The binder, a 63-residue miniprotein, covered an exposed strand and neighbouring loops of a chitin-binding type-2 domain-containing protein from Neoheterodontei. The structures and binding outcomes described here are all computed predictions, not measurements.

Target sequence: MTFLAVFAAATLLSLAHGETNCAALPDGHYSIGCKVYDVCTNHVLTTVECPINKVYNNVTKQCDYQNHVAPPCGLVRDCTHKADGSYVDLTLNCTSYYTCSHHVYFGHNFCTPGTVFDETLGTCVWPVDAKPPCGTKTP

Starting binder sequence: MRRKVKMRKEDGVYYFTDDIGTKMEYGPDISLERIEKHLKKEADRTGDEMFYEAYEEVRKKLQ

Predicted starting complex, target first:
């Protein structure tokens, strides 16, 4: 049993549960969440926290506005196979919905606090008026 | 029932907020003309004052 095999498993778990080991990694950017990423520079760790309205973008390797970032951290949704219309955002627990137009992500609408989006009604309503899974309305 | 809707733009995205916490965001890189048409269509469909007030803010900007 080699230390390398144990360290590889521990390193994967450490990226999920712990601090990035820059001494053992190439210099670069390492994602550890939506609001925080690590930078190894000359094998020295620096942790960067994103500003309140930004999240880590794994494509650009830096913090970007949520409307520029794909799930799970960002708001961009895949509209390539969706007709024009509004769709509930299950990632945000039905508290918002997104619009597809010509198979392109158009934007997000956030429901008034306490309400959820119902796709049948096409608008945000109180949960008692929304069908499952987003609400509690029964036939 | 006079909602105060504010519009701002950052990094190619248009943000609309009102005084009770409602938010709408459109973009990136969606033209203000397309946003105007969308807001009018949604205002007519839903009757929701947020869409109508946001539509009016866009119209002011395009003048």
């Amino acid at each position: 049993m080699t230390f390398l095999a144990v360290f590889a498993a521990a390193t994967l778990l450490s990226l999920a549960h712990g601090e990035t080991n820059c001494a053992a990694l190439p210099d670069g950017h390492y994602s550890i969440g939506c609001k925080v990423y690590d930078v190894c520079t000359n094998h020295v760790l620096t942790t960067v926290e994103c500003p309140i309205n930004k999240v880590y973008n794994n494509v650009t390797k830096q913090c970007d506005y949520q409307n520029h970032v794909a799930p799970p951290c960002g708001l961009v949704r895949d509209c390539t196979h969706k007709a024009d219309g509004s769709y509930v955002d299950l990632t945000l627990n039905c508290t918002s919905y997104y619009t597809c137009s010509h198979h392109v992500y158009f934007g997000h609408n956030f429901c008034t606090p306490g309400t959820v989006f119902d796709e049948t009604l096409g608008t945000c309503v109180w949960p008692v008026d929304a069908k499952p899974p987003c609400g509690t309305k029964t036939p | 029932m006079r909602r105060k809707v504010k519009m701002r733009k950052e990094d190619g995205v248009y943000y609309f907020t009102d005084d009770i916490g409602t938010k709408m965001e459109y973009g990136p890189d969606i033209s203000l003309e397309r946003i105007e048409k969308h807001l009018k269509k949604e205002a007519d469909r839903t009757g929701d004052e947020m869409f109508y007030e946001a539509y009016e803010e866009v119209r002011k900007k395009l003048q």

In the starting model, binder residues 23 to 27 ran alongside target residues Phe106 to Phe110, joined by backbone hydrogen bonds as in a β-sheet. The binder's first helix lay over target Phe106 and reached as far as target Gly122. Every mutation below was in the binder, and each mutant was built on the running best.

## Mutant 1

Lys23 to Asn changed a residue that paired with and lay against target Phe110. Ile35 to Leu and His38 to Glu altered the packing on target Phe106, and Arg45 to Lys replaced a donor to the target's Gly122 backbone. Carrying these, the binder formed a far weaker predicted interaction than the starting design. No reliable pose emerged, so the cause could not be located.

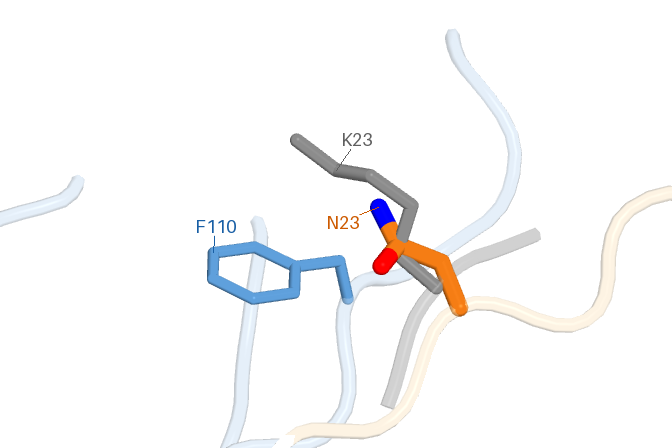
Lys23 to Asn beside target Phe110, with the old side chain gray, the new one orange and the target blue. Only one of the repeated predictions is pictured each time, with dashes for its possible hydrogen bonds; the text goes by what most predictions agree on, which may be fewer bonds.

## Mutant 2

Tyr15 to Phe and Phe51 to Leu changed residues that only grazed the target. Pro28 to Gly removed a ring resting on target His68, and Arg45 to Tyr replaced the donor to Gly122. Predicted binding deteriorated sharply, leaving no dependable pose. A looser loop at position 28 or the loss of arginine's reach may have contributed.

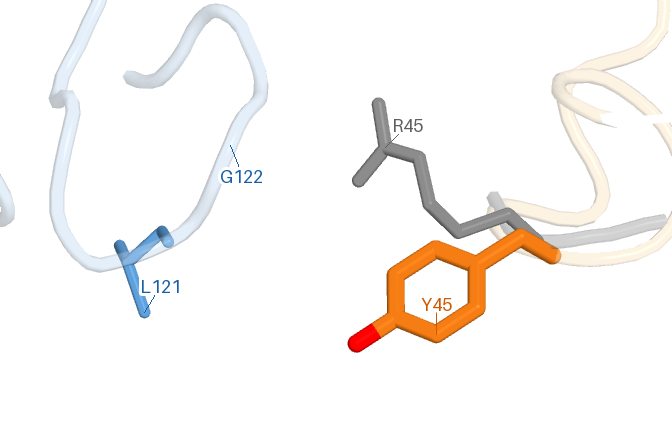
Arg45 to Tyr, overlaid on the earlier design's pose, with target Leu121 and Gly122.

## Mutant 3

Tyr26 to Asn replaced a ring that lay on target Phe106 and hydrogen-bonded to Asn109. Gly27 to Pro and Lys23 to His changed residues paired with target Phe106 and Phe110, and Tyr15 to Trp enlarged a peripheral one. Benchmarked against the running best, this mutant ranked far lower for predicted binding. It could not be placed with confidence. Proline has no amide hydrogen and restricts the backbone, which probably suited the strand pairing poorly.

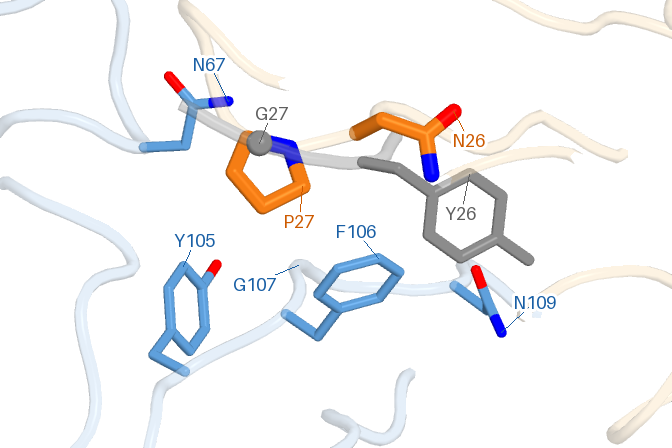
Gly27 to Pro and Tyr26 to Asn, near target Phe106, Gly107 and Asn109.

## Mutant 4

Gly27 to Pro was paired with His38 to Phe, altering both a backbone bond and side-chain packing at target Phe106. The modelled interaction was far weaker than that of the running best, and its geometry was uncertain. Proline was again suspect, although the loss of histidine's polar ring could also have mattered.

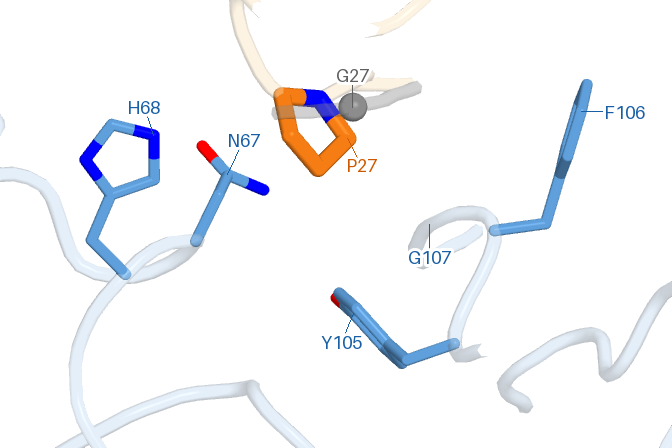
Gly27 to Pro, with target Tyr105, Phe106 and Gly107.

## Mutant 5

Met24 to Leu and Tyr26 to Val changed residues touching target Asn109, while Pro28 to Leu and Arg45 to Asn changed the partners of target His68 and Gly122. Computed binding fell steeply, with no trustworthy pose. Valine suits a strand, but it offers neither tyrosine's broad face nor its hydroxyl, which may explain part of the loss.

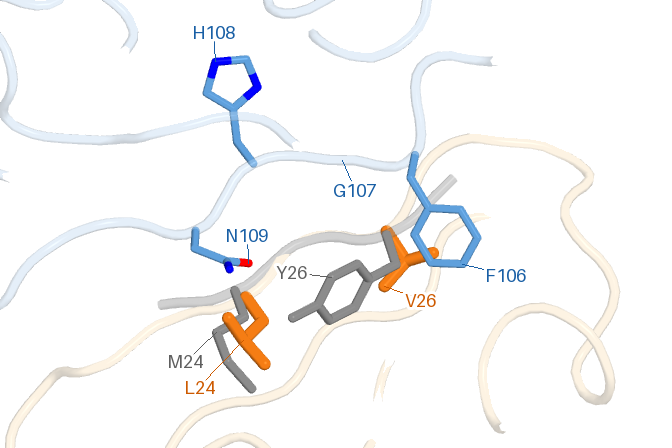
Tyr26 to Val and Met24 to Leu, along target Phe106 to Asn109.

## Mutant 6

Glu25 to Ser shortened a residue that paired with target His108 and rested on Phe110. Ile30 to Val trimmed one lying against target Phe106. The mutant ranked far below the running best in predicted binding and had no convincing pose. Both mutations removed carbon next to aromatic rings, so thinner packing was a plausible cause.

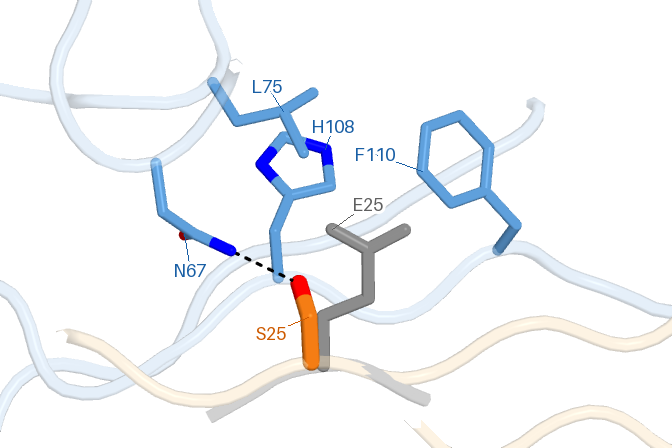
Glu25 to Ser, near target Leu75, His108 and Phe110.

## Mutant 7

Lys23 to Arg changed the partner of target Phe110, while Tyr26 to Phe, Gly27 to Pro and Ile35 to Leu changed residues around target Phe106. With these, the binder was predicted to interact far more weakly, and no firm pose was found. The proline may have been enough, but the mutant also lacked the hydroxyl at position 26.

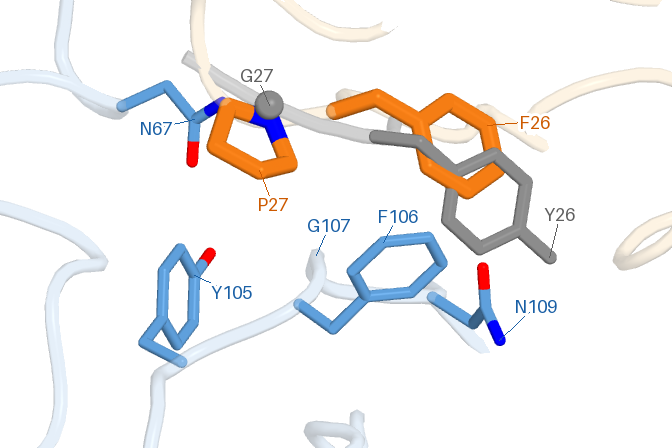
Gly27 to Pro and Tyr26 to Phe, near target Phe106, Gly107 and Asn109.

## Mutant 8

Met24 to Leu replaced a side chain resting on target Asn109, and Tyr26 to His replaced the one that hydrogen-bonded to it and lay on Phe106. Predicted binding deteriorated. Leu24 and His26 preserved the packing, and binder Ile20 gained contact with target Thr112, but the bond to Asn109 was gone. Histidine was probably too short to reach it, though a cost from Leu24 could not be excluded.

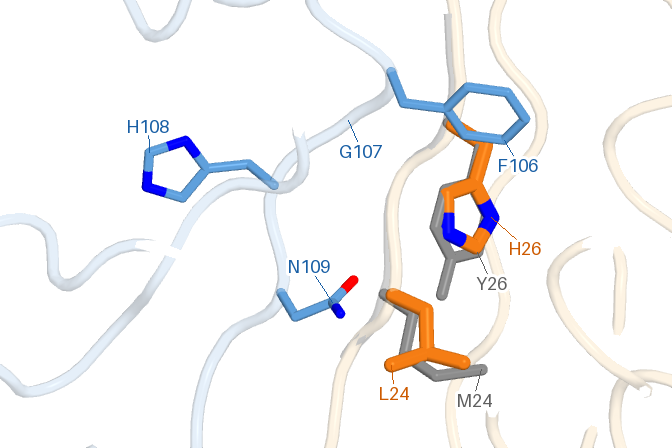
Tyr26 to His and Met24 to Leu, along target Phe106 to Asn109.

## Mutant 9

Val13 to Gln, Tyr15 to Met and Pro28 to His changed residues at target Asn67, Tyr65 and His68, respectively, and Ile35 to Met changed one on Phe106. Against the running best, this mutant ranked much lower for computed binding. Without a credible pose, there were no contacts to explain the drop.

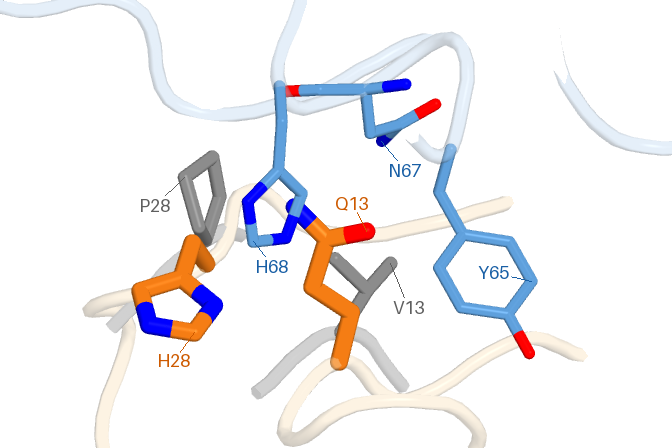
Val13 to Gln and Pro28 to His, overlaid on the earlier design's pose, with target Tyr65, Asn67 and His68.

## Mutant 10

Glu25 to Met replaced the acid that paired with target His108 and lay on Phe110. Arg34 to Ala shortened a residue that hydrogen-bonded to target Ser101 and touched Phe106. Carrying both, the binder formed a stronger predicted interaction and became the running best.

Met25 kept the backbone bond and packed against both His108 and Phe110, while binder Pro28 now met target Cys34. Binder Ala34 still touched Phe106 but gave up the Ser101 bond. A long nonpolar side chain probably suited the rings around position 25 better than a carboxylate, although the two mutations were not tested separately.

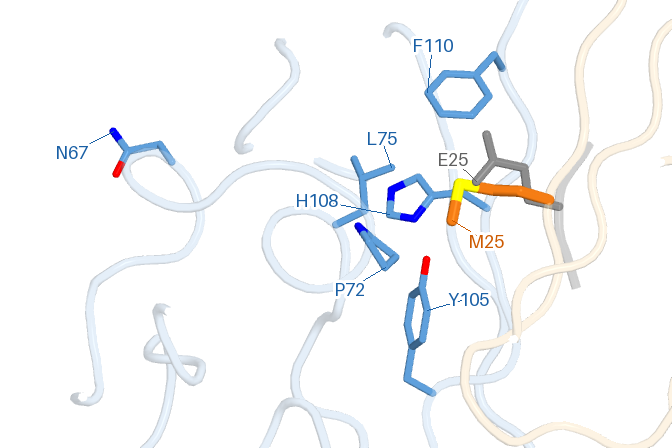
Glu25 to Met, among target Leu75, Tyr105, His108 and Phe110.

## Mutant 11

Tyr26 to Pro and Ile35 to Val changed residues on target Phe106, the former also bonded to Asn109. Arg45 to Trp replaced the donor to Gly122, and Tyr15 to Phe altered a residue now grazing target Pro72. Modelled binding deteriorated greatly. The binder shifted, Pro26 only brushed Phe106 and Gly107, and Val35 and Trp45 made no lasting contact. Binder Lys23 and Met25 lost packing on Phe110 and His108, suggesting that the proline had disturbed the strand.

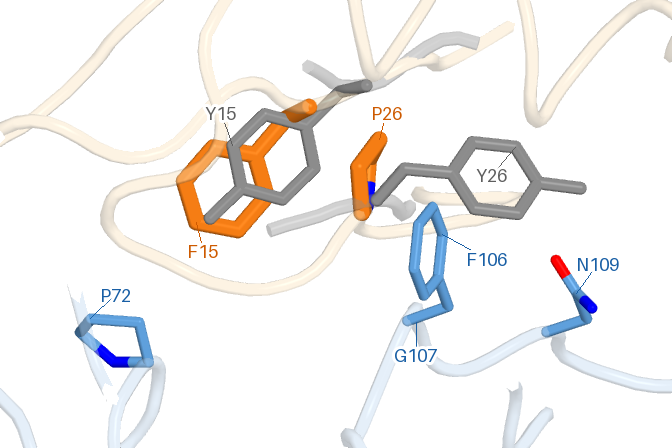
Tyr26 to Pro and Tyr15 to Phe, with target Pro72, Phe106, Gly107 and Asn109.

## Mutant 12

Met25 to Ala and Tyr26 to Asp shortened the side chains covering target His108, Phe110 and Phe106. Pro28 to Asn and Arg45 to Trp changed the partners of target Cys34 and Gly122. The mutant ranked far lower for predicted binding and found no reliable pose. Stripping so much nonpolar surface from the strand was a likely contributor.

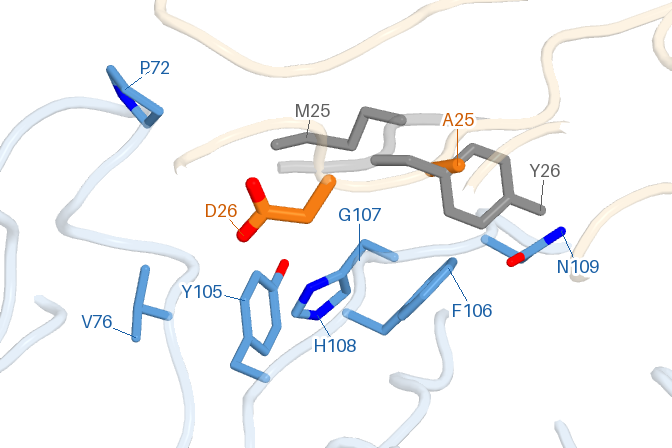
Met25 to Ala and Tyr26 to Asp, overlaid on the earlier design's pose, along target Tyr105 to Asn109.

## Mutant 13

Ile30 to Phe enlarged a residue on target Phe106, and Phe51 to Asp put a charge in light contact with target Tyr97 and Asn109. The predicted interaction roughly matched that of the running best, which was retained. Phe30 added packing on target Tyr105, binder Thr22 met Phe110, and binder Glu42 hydrogen-bonded to Tyr97. However, Lys23 and Met25 lost packing on target Phe110 and His108, so gains and losses may have cancelled.

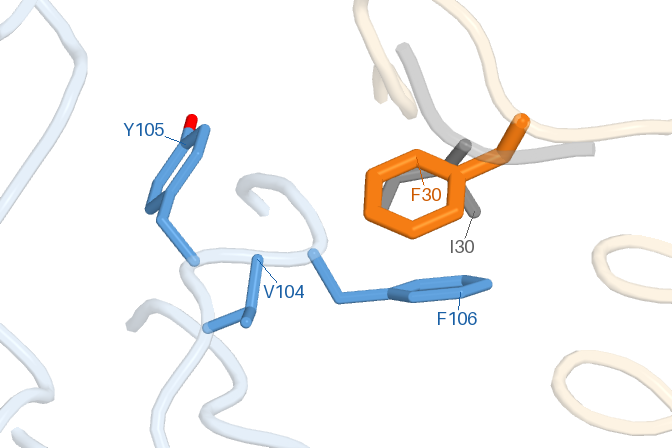
Ile30 to Phe, beside target Val104, Tyr105 and Phe106.

## Mutant 14

Met25 to Val shortened the side chain on target His108 and Phe110. Pro28 to Trp added bulk at target Cys34, as Ile30 to Phe and Ala34 to Tyr did at target Phe106. Predicted binding dropped heavily. Trp28 spread over a broad patch including target Pro72 and Tyr105, and Tyr34 hydrogen-bonded to Ser101, but Val25 kept only its backbone bond. The added contacts apparently could not offset that lost packing, or brought strain of their own.

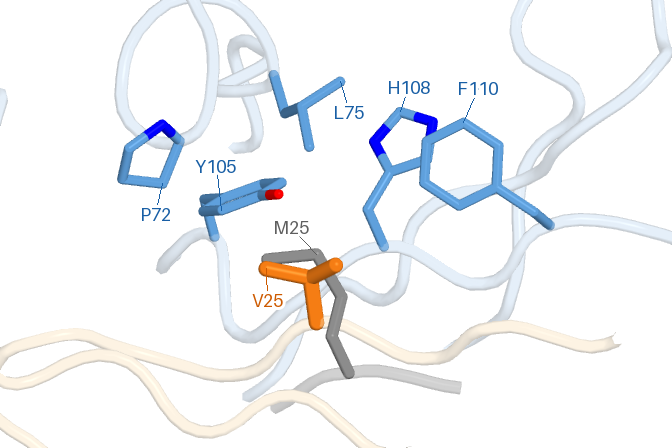
Met25 to Val, near target Leu75, His108 and Phe110.

## Mutant 15

Met25 to Leu and Lys23 to Ala changed strand residues paired with target His108 and Phe110, both of which lay on Phe110. Ile20 to Leu and Phe51 to Leu altered residues with little or no target contact. Benchmarked against the running best, this mutant ranked higher for predicted binding and replaced it.

Both backbone bonds survived, and Leu25 packed on target Leu75 and Phe110. Ala23 gave up its side-chain packing, while its neighbour Thr22 settled against target Thr112 and hydrogen-bonded to it. Leu20 and Leu51 only skimmed target Pro113 and Asn109. A snugger strand seemed the likeliest explanation, though no one mutation could be credited.

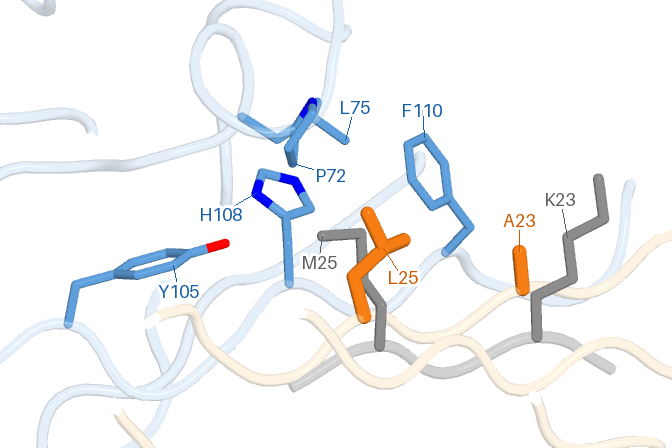
Met25 to Leu and Lys23 to Ala, with target Leu75, His108 and Phe110.

## Mutant 16

Thr22 to Met, Gly27 to Leu and Arg45 to Asn changed residues hydrogen-bonded to target Thr112, Phe106 and Gly122, respectively. Tyr15 to Met altered the slight contact with target Pro72. The binder's computed interaction was far weaker than that of the running best, with no dependable pose. Losing the threonine hydroxyl and arginine's reach may have hurt, and position 27 may have had no room for a side chain.

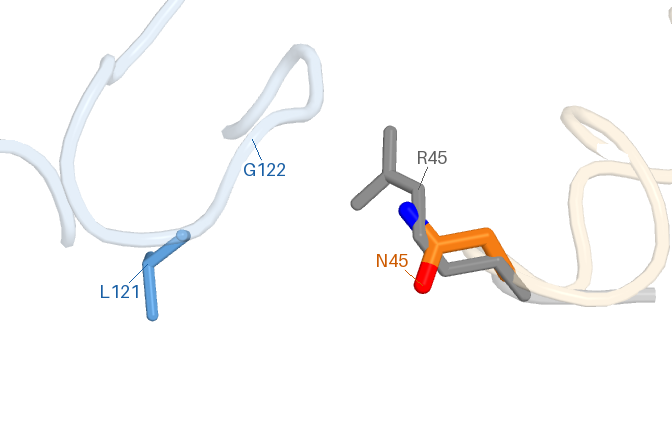
Arg45 to Asn, overlaid on the earlier design's pose, with target Leu121 and Gly122.

## Mutant 17

Tyr26 to Phe removed the hydroxyl from the residue bonded to target Asn109, and Ile30 to Val trimmed a contact with Phe106. Ala23 to Trp enlarged the backbone partner of target Phe110, and Thr17 to Phe changed a residue with no steady target contact. Predicted binding deteriorated sharply. Phe26 and Val30 still touched Phe106 and Trp23 stayed paired, but the Asn109 bond vanished. The binder shifted, gaining contact with target Tyr65 while losing its hold on Pro72 and Thr112. The missing hydroxyl and the bulk at position 23 were both plausible causes.

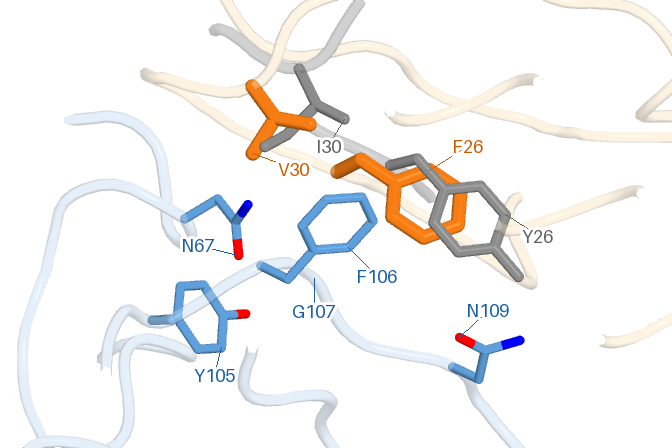
Tyr26 to Phe and Ile30 to Val, near target Phe106, Gly107 and Asn109.

## The final design and its target

Mutant 15 was the best design overall, with a confidently modelled interface and better predicted binding than the start. It carried Ile20 to Leu, Lys23 to Ala, Glu25 to Leu, Arg34 to Ala and Phe51 to Leu.

Final binder sequence: MRRKVKMRKEDGVYYFTDDLGTAMLYGPDISLEAIEKHLKKEADRTGDEMLYEAYEEVRKKLQ

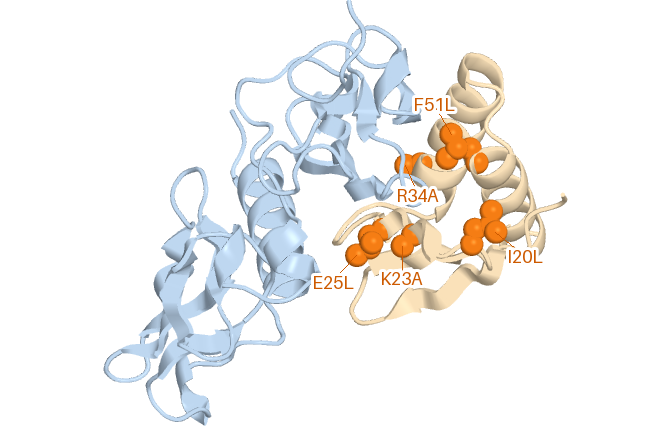
The final complex, with the target pale blue, the binder pale orange and the side chains that differ from the start as orange spheres.

The predictions favored a binder that paired its backbone at positions 23, 25 and 27 with target Phe110, His108 and Phe106. Along that stretch they favored leucine or methionine at 25, reaching Phe110, and tyrosine at 26, whose ring covered Phe106 while its hydroxyl could bond to Asn109. Glycine at 27 and proline at 28 completed the turn away from the strand. Ile30, Ala34 and His38 supplied further packing around target Phe106, and Thr22 and Arg45 gave polar anchors to target Thr112 and Gly122. Alanine sufficed at 23 and 34, and position 51 appeared tolerant.

The predictions argued against proline at 26 or 27, short side chains at 25, and bulk added at the rim at the expense of strand packing. Every mutant that replaced Tyr26, Gly27, Pro28, Ile35, His38 or Arg45 had poorer predicted binding, but each carried other mutations too, so these preferences remained inferences.